Student: How does an antibody cover a site where glutamates, which are costly to strip of water, lie beside greasy side chains on exposed strands? The target is the [ribosomal protein bS18]-alanine N-acetyltransferase from Erysipelotrichaceae.

Target sequence: MIRQANEQDLKALARLEGRSFQNPWTIENIQQDLKVNPFSTILVDEEDGRIRAYLDLWITFEKAQIARIATDPEFRKQGLAKALIQKGIEMAQEQQAEEFSLDVRVSNQPAIALYESMGFIILHRSKNYYEGKEDGLLMAMGI

Starting antibody Fv: VH: EVQLQQSGAELVKPGASVKLSCTASGFTFTNHRSHWVKQRPEQGLEWIGRINFDRGYIKYDPKFQGKATITADTSSNSAYLQLSSLTSEDTAVYYCSRSYVLEGPYYWGQGTLVTVSA VL: DIQMTQSPSSLSASLGGKVTITCKASQDVGYSLAWYQHKPGKGPRLLIHYIDDLQPGIPSRFSGSGSGRDYSFSISNLEPEDIATYYCLQYFSPYTFGGGTKLEIK

Modelled complex:
Amino acid sequence: MIRQANEQDLKALARLEGRSFQNPWTIENIQQDLKVNPFSTILVDEEDGRIRAYLDLWITFEKAQIARIATDPEFRKQGLAKALIQKGIEMAQEQQAEEFSLDVRVSNQPAIALYESMGFIILHRSKNYYEGKEDGLLMAMGI
Amino acid sequence: EVQLQQSGAELVKPGASVKLSCTASGFTFTNHRSHWVKQRPEQGLEWIGRINFDRGYIKYDPKFQGKATITADTSSNSAYLQLSSLTSEDTAVYYCSRSYVLEGPYYWGQGTLVTVSA
Amino acid sequence: DIQMTQSPSSLSASLGGKVTITCKASQDVGYSLAWYQHKPGKGPRLLIHYIDDLQPGIPSRFSGSGSGRDYSFSISNLEPEDIATYYCLQYFSPYTFGGGTKLEIK
Repeated sequence: MIRQANEQDLKALARLEGRSFQNPWTIENIQQDLKVNPFSTILVDEEDGRIRAYLDLWITFEKAQIARIATDPEFRKQGLAKALIQKGIEMAQEQQAEEFSLDVRVSNQPAIALYESMGFIILHRSKNYYEGKEDGLLMAMGI
Repeated sequence: EVQLQQSGAELVKPGASVKLSCTASGFTFTNHRSHWVKQRPEQGLEWIGRINFDRGYIKYDPKFQGKATITADTSSNSAYLQLSSLTSEDTAVYYCSRSYVLEGPYYWGQGTLVTVSA
Repeated sequence: DIQMTQSPSSLSASLGGKVTITCKASQDVGYSLAWYQHKPGKGPRLLIHYIDDLQPGIPSRFSGSGSGRDYSFSISNLEPEDIATYYCLQYFSPYTFGGGTKLEIK
């Protein structure tokens, strides 16, 4: 079920980061967005006490962007990311956002295909955006 | 093909108001903005503001807050620019434009000349 | 409000030559940077958006580049039809045009 994260989720989010990324966000990075950043909302998918996916959404006036999204490798391809993004779009629309964007690795074809199916288009490709080694795609949609 | 048709030239007195119109034809996109842009004689382009047609959200350049009022009528596919308390500084060509929310101004009208003269 | 400093304000070049126009933003505008051509008696014409994405029907002799705060626009193999005033536009927040560059061809 999708809900907003709270401070009790911090360790679980850090573990999910470690399971999902070679360069995970630090617990301090996650805590910054969870407790301090007024533009951030963190959504989690939780089932049976386990956080299976999360979305860190930044909303600044007319613009909304995904700062981070992760699905536990064990639970991928079950529509968790799509559901989180759909909820994020609804929240952004409620705050009068008009634009919704994200960055994604060029190699992440499954994610790119998902985003295109949801109405995202590719706006720009940034050379060596990730770790100075892999290009990134800026994708966006009007909401 | 998309065409933006602007209302005709205006000659107005200082202190008066004027309302300019811009009607789109052939436009079928959703999630779009209408823009207004000012160009004084021998000057550059100045963005005045925009309105989101689908949501109704409006944003102005601070220079034009209180001077300009942008409205839209979705049933006629028209946008409007009202200029109030006219002075000689308002003598300019005014352009309308349309774009997706993800883009800058894309389709443009031919402009409407407003002349403020006593 | 984001300021856009465009230079030069005017330039003159020969047919077949190349010109470069620059814009500097007062802060990072990301990819929200466009270039317009404006001829007397007509509305502006979008040439490039997203820094370097050439619009359909615009010749490949037009190009854009840049990042962060520093952006460039170039026209190669200049033709008589290129006589115009050119503007950059940031459309990150809200929108700001550069001061324009009047291009003449000898």

Tutor: It needs polar partners for the charges and nonpolar cover for the rest. All structures and binding effects here are computed estimates that only experiments could confirm. Heavy and light residues are the antibody's, numbered sequentially along each chain. Each mutant is compared with the template, the best design so far.

Student: What happens with heavy R33K and Y57R plus light Y31E and D52L?

Tutor: The set is predicted to be neutral, so the template stays. Heavy Arg33 forms salt bridges with target Glu98 and Glu99, whereas lysine keeps only the second. Heavy Arg57 gives up the tyrosine's contact with target Gln96 but hydrogen-bonds to the Ala97 backbone. Light Glu31 only grazes the target, and light Leu52 makes no lasting contact. The pose shifts and heavy Arg50 switches from target Glu62 to Glu98, so gains may offset losses.

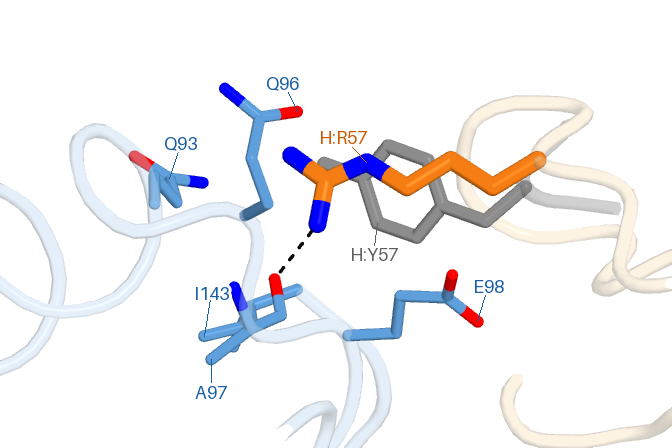
Heavy Y57R near target Gln96, Ala97 and Glu98, with the old binder laid onto the new pose, the old side chain gray, the new one orange and target residues blue. In every panel, a dashed line is a polar contact in that particular model; the discussion ignores those that don't recur across predictions.

Student: And heavy N31K and R55K with light S32Y and S93G?

Tutor: This mutant scores far above the template and replaces it. Light Tyr32 lies against target Lys63, where serine had no steady contact, and light Gly93 brushes Phe61. Heavy Lys55 keeps the arginine's hydrogen bond to the target Ile143 backbone but not the one to Gln93, while heavy Lys31 loses the asparagine's contact with Gly142. Heavy Arg33 and Arg50 gain salt bridges to target Glu62 and Glu98, respectively. Fuller charge pairing and a ring against the lysine's hydrocarbon stem could both help, but no single mutation can take the credit.

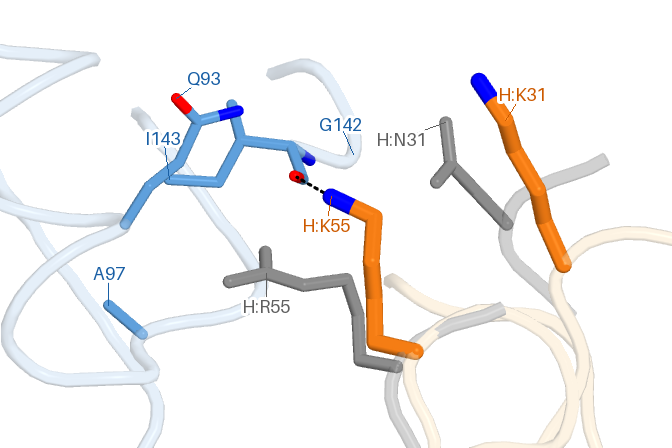
Heavy R55K and N31K with target Gln93, Ala97, Gly142 and Ile143.

Student: What does light D53N do?

Tutor: It is predicted to be beneficial and is carried forward. The aspartate, in CDR-L2, only skims target Leu123 and His124, while asparagine hydrogen-bonds to the Leu123 backbone. An amide can donate a hydrogen bond, which a carboxylate cannot, and it avoids placing charge beside a leucine. Either could explain the gain, though contacts elsewhere also change.

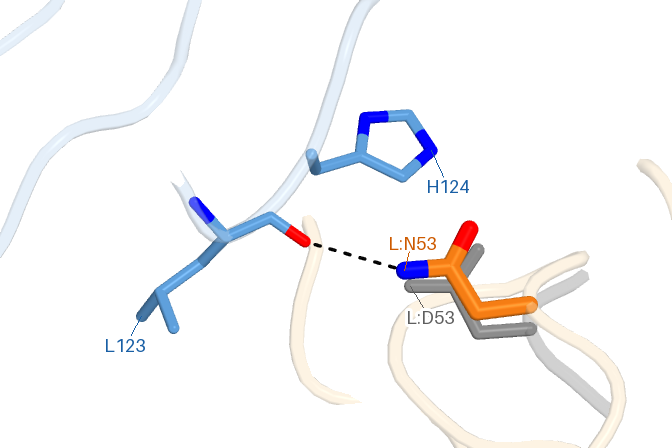
Light D53N beside target Leu123 and His124.

Student: How about light Y91W?

Tutor: The prediction is neutral, and tyrosine stays. Both residues hydrogen-bond to target Lys63 through their own backbone, so the larger ring in CDR-L3 apparently adds little, even though heavy Arg50 picks up a salt bridge to Glu98.

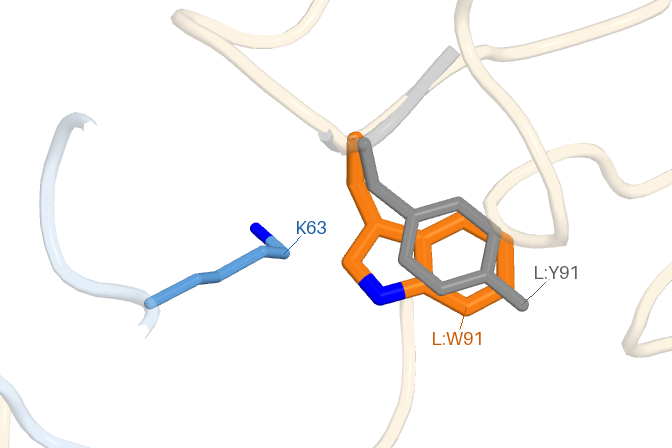
Light Y91W beside target Lys63.

Student: What comes of light Y31N with light Y95L?

Tutor: The pair scores far below the template and is dropped. Light Tyr31, in CDR-L1, hydrogen-bonds to target Asp103 and rests against His124 and Leu138, whereas asparagine merely brushes Ser126. Light Leu95 loses a glancing contact with target Glu62. The pose shifts, and heavy Arg33 lets go of Glu62 too. Losing the Tyr31 ring is a tempting explanation, but the earlier mutant containing light Y31E was neutral, so the cause remains uncertain.

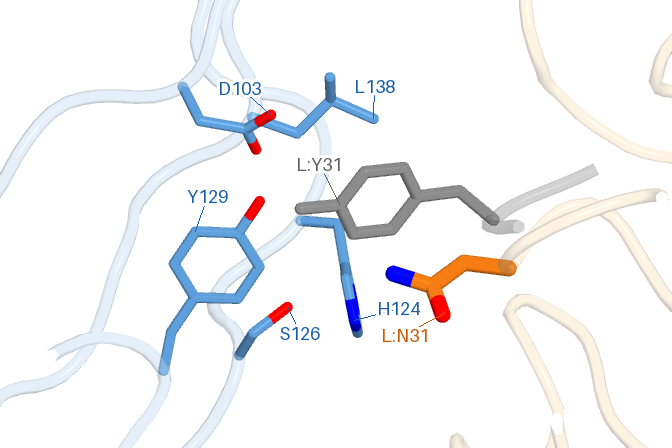
Light Y31N with target Asp103, His124, Ser126, Tyr129 and Leu138.

Student: What about two histidines, heavy K31H and light D52H?

Tutor: Together they are predicted to be deleterious, and neither is kept. In this template heavy Lys31 touches target Gly142 and hydrogen-bonds to its backbone. Histidine still touches Gly142 but bonds to the Ile143 backbone instead. Light His52 preserves the aspartate's hydrogen bond to target His124 and adds close contact with it. These contacts do not explain the decline.

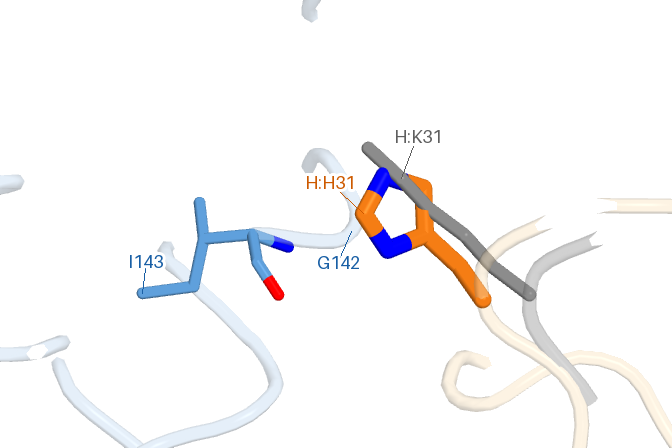
Heavy K31H near target Gly142 and Ile143.

Student: How do heavy L102F and light Y32F fare?

Tutor: They are predicted to be strongly deleterious, so the template stands. Heavy Leu102, in CDR-H3, nestles against target Glu99, Ile121, Leu123, Ala140 and Met141. Phenylalanine keeps the four nonpolar partners but exchanges Glu99 for Gly142. Light Phe32 still meets target Lys63, now without a hydroxyl. A rigid ring may fit the patch less well than leucine, or the hydroxyl may matter, but the similar contacts leave so large a drop unexplained.

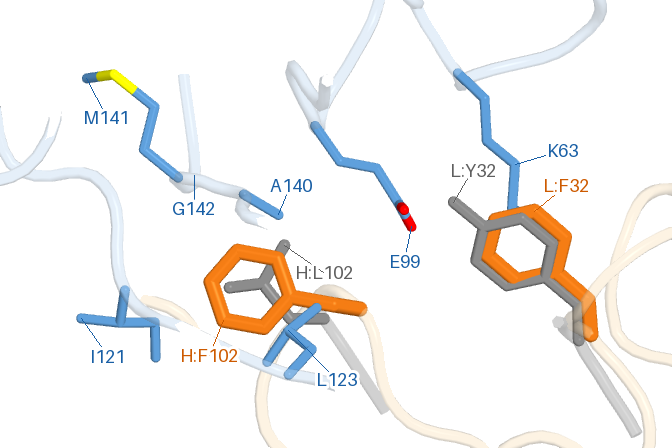
Heavy L102F and light Y32F with target Lys63, Glu99, Ile121, Leu123, Ala140, Met141 and Gly142.

Student: What is the effect of heavy R50Y?

Tutor: It scores level with the template, which keeps arginine. The CDR-H2 salt bridge to target Glu62 disappears, but tyrosine lies against Glu62 and Glu98 and hydrogen-bonds to the latter. Target Phe61 also exchanges light Phe92 for heavy Trp47 and Lys59. A charge seems dispensable here when other contacts replace it.

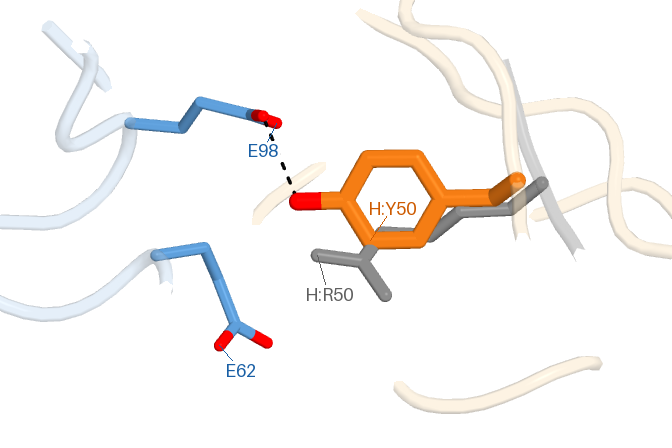
Heavy R50Y with target Glu62 and Glu98.

Student: And heavy Y100R with heavy G104P?

Tutor: The pair is predicted to be beneficial and joins the template. Heavy Tyr100 only grazed target Gly142, and neither new residue touches the target steadily. Their neighbor, heavy Val101, gains contact with target Glu98 and Glu99. The effect is probably indirect: proline may stiffen CDR-H3, or arginine may be drawn toward the acidic surface. Their contributions cannot be separated.

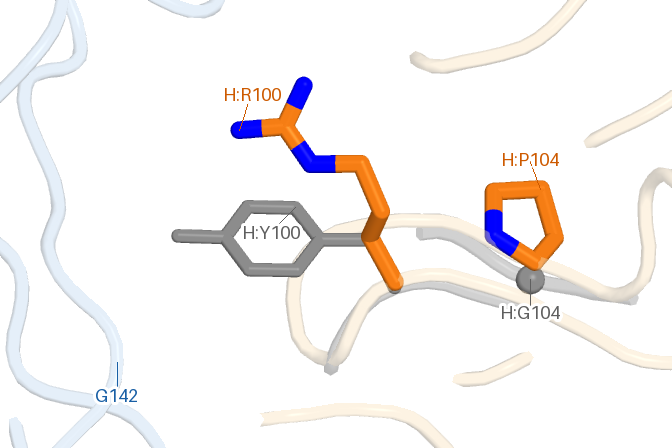
Heavy Y100R and G104P, shown with target Gly142.

Student: What does heavy L102K give?

Tutor: It scores far below the template and is discarded. Leucine covers the patch around target Ile121, Leu123 and Ala140, but with lysine the binder has no reliably predicted placement, so no new contacts can be described. Although target Glu99 is close, burying a charge on this mostly nonpolar surface is probably too costly.

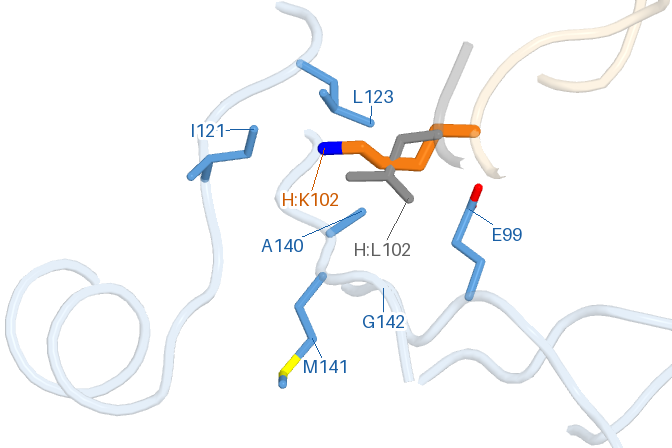
Heavy L102K with target Glu99, Ile121, Leu123, Ala140, Met141 and Gly142.

Student: How does heavy K31R with heavy K55G compare?

Tutor: This mutant scores below the template and is set aside. Heavy Arg31 loses the lysine's contact with target Gly142, and heavy Gly55 loses a faint touch on Gln93 and Ile143. Heavy Arg33 also releases target Glu62, while heavy Asn52 and Tyr57 no longer press against Glu98. Those knock-on losses around the glutamates may matter more than the direct ones.

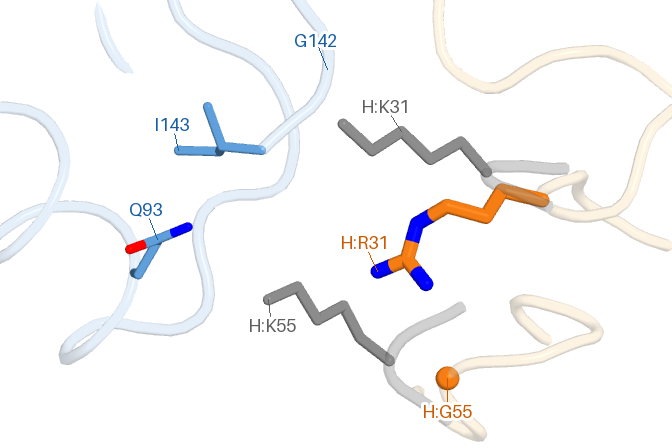
Heavy K31R and K55G with target Gln93, Gly142 and Ile143.

Student: What about heavy R33P?

Tutor: It is predicted to be deleterious, so arginine remains. From CDR-H1, heavy Arg33 forms salt bridges with target Glu62, Glu98 and Glu99, whereas proline only brushes Glu98. Heavy Val101 loses its glutamate contacts as well. Removing the cluster's shared counter-charge is the likely cost, although proline may also distort the loop.

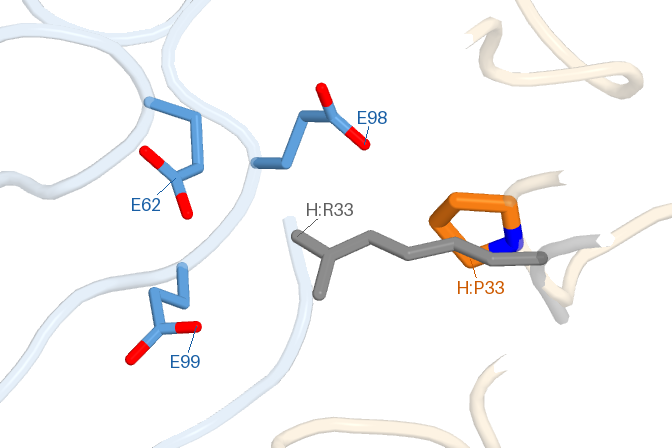
Heavy R33P with target Glu62, Glu98 and Glu99.

Student: What does light Y91W do in the current template?

Tutor: It is again predicted to be neutral and is not adopted. The backbone hydrogen bond to target Lys63 persists with either ring.

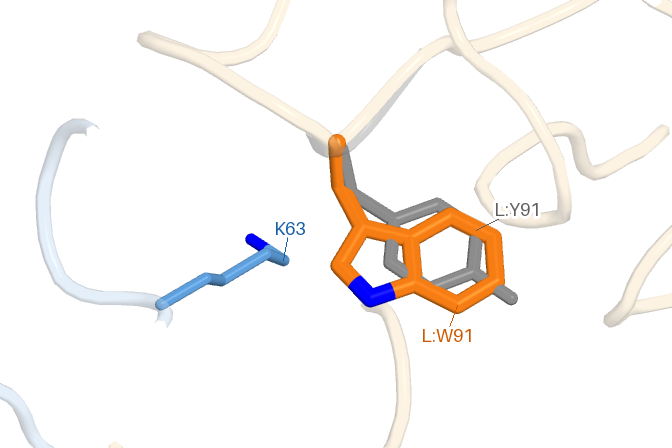
Light Y91W with target Lys63.

Student: And heavy Y57H with light Y95V?

Tutor: The mutant scores about even with the template, which is retained. Heavy His57 lies against target Gln96 and Glu98 just as tyrosine does, and adds a hydrogen bond to Glu98 without evident benefit. Neither tyrosine nor valine at light 95 has a steady target contact. Both positions appear to allow some variety.

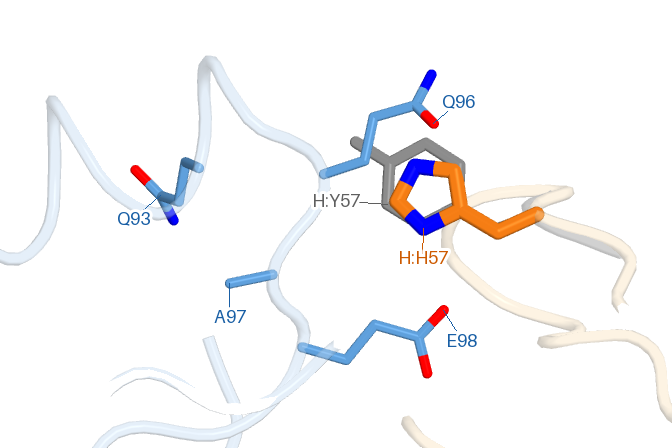
Heavy Y57H with target Gln93, Gln96, Ala97 and Glu98.

Student: What happens with light Y91E and Y95L?

Tutor: They are predicted to be deleterious and are left out. Light Glu91 keeps the backbone hydrogen bond to target Lys63, and light 95 still makes no steady contact, but light Phe92 no longer rests against Lys63. An added negative charge may suit this acidic site poorly, or losing two rings may unsettle CDR-L3. Neither mutation is isolated.

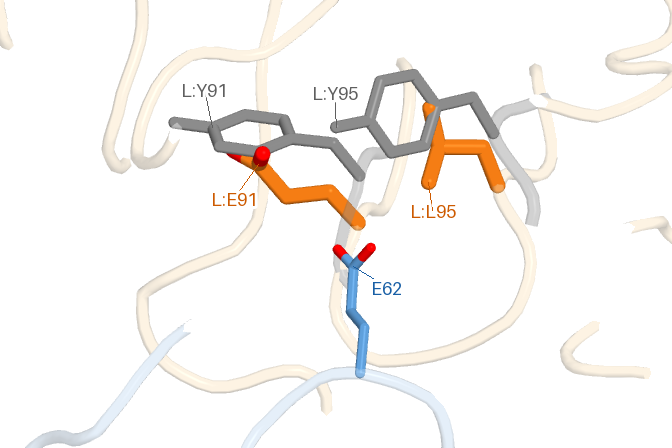
Light Y91E and Y95L, shown with target Glu62.

Student: Which design comes out best overall?

Tutor: The one carrying heavy N31K, R55K, Y100R and G104P with light S32Y, D53N and S93G. It scores far above the start, and its interface is predicted with confidence.

Final antibody Fv: VH: EVQLQQSGAELVKPGASVKLSCTASGFTFTKHRSHWVKQRPEQGLEWIGRINFDKGYIKYDPKFQGKATITADTSSNSAYLQLSSLTSEDTAVYYCSRSRVLEPPYYWGQGTLVTVSA VL: DIQMTQSPSSLSASLGGKVTITCKASQDVGYYLAWYQHKPGKGPRLLIHYIDNLQPGIPSRFSGSGSGRDYSFSISNLEPEDIATYYCLQYFGPYTFGGGTKLEIK

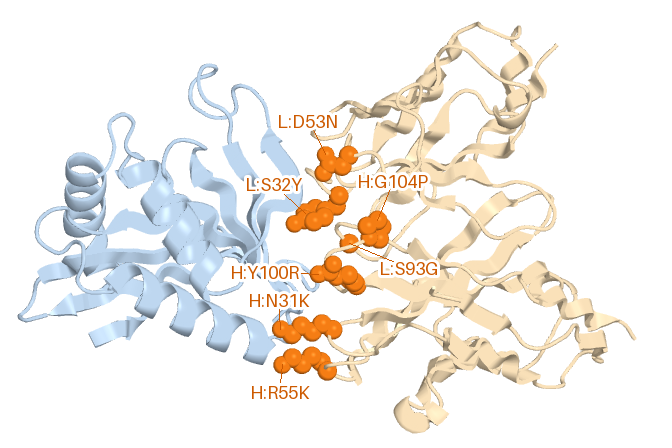
The whole final complex, with the target pale blue, the binder pale orange and side chains that differ from the start as orange spheres.

Student: So what does this target want from a binder?

Tutor: The predictions favor arginine at heavy 33 for target Glu62, Glu98 and Glu99, supported by heavy Asn52, arginine or tyrosine at heavy 50, and a polar ring at heavy 57. For the nonpolar patch around target Ile121, Leu123 and Ala140, they favor leucine at heavy 102, and for the Leu123 backbone, a neutral amide at light 53.

The best model also places light Tyr31 against target Asp103, His124 and Leu138, and light Tyr32 and Phe92 against Lys63, while light 91 accepts either tyrosine or tryptophan. Heavy Arg100 and Pro104 are favored as a pair despite lacking steady target contacts.

The clearest things to avoid are lysine at heavy 102 and proline at heavy 33. Heavy Phe102 and light Phe32, Asn31, Glu91 and Leu95 also call for caution, though they score poorly only in combinations and are never tested alone.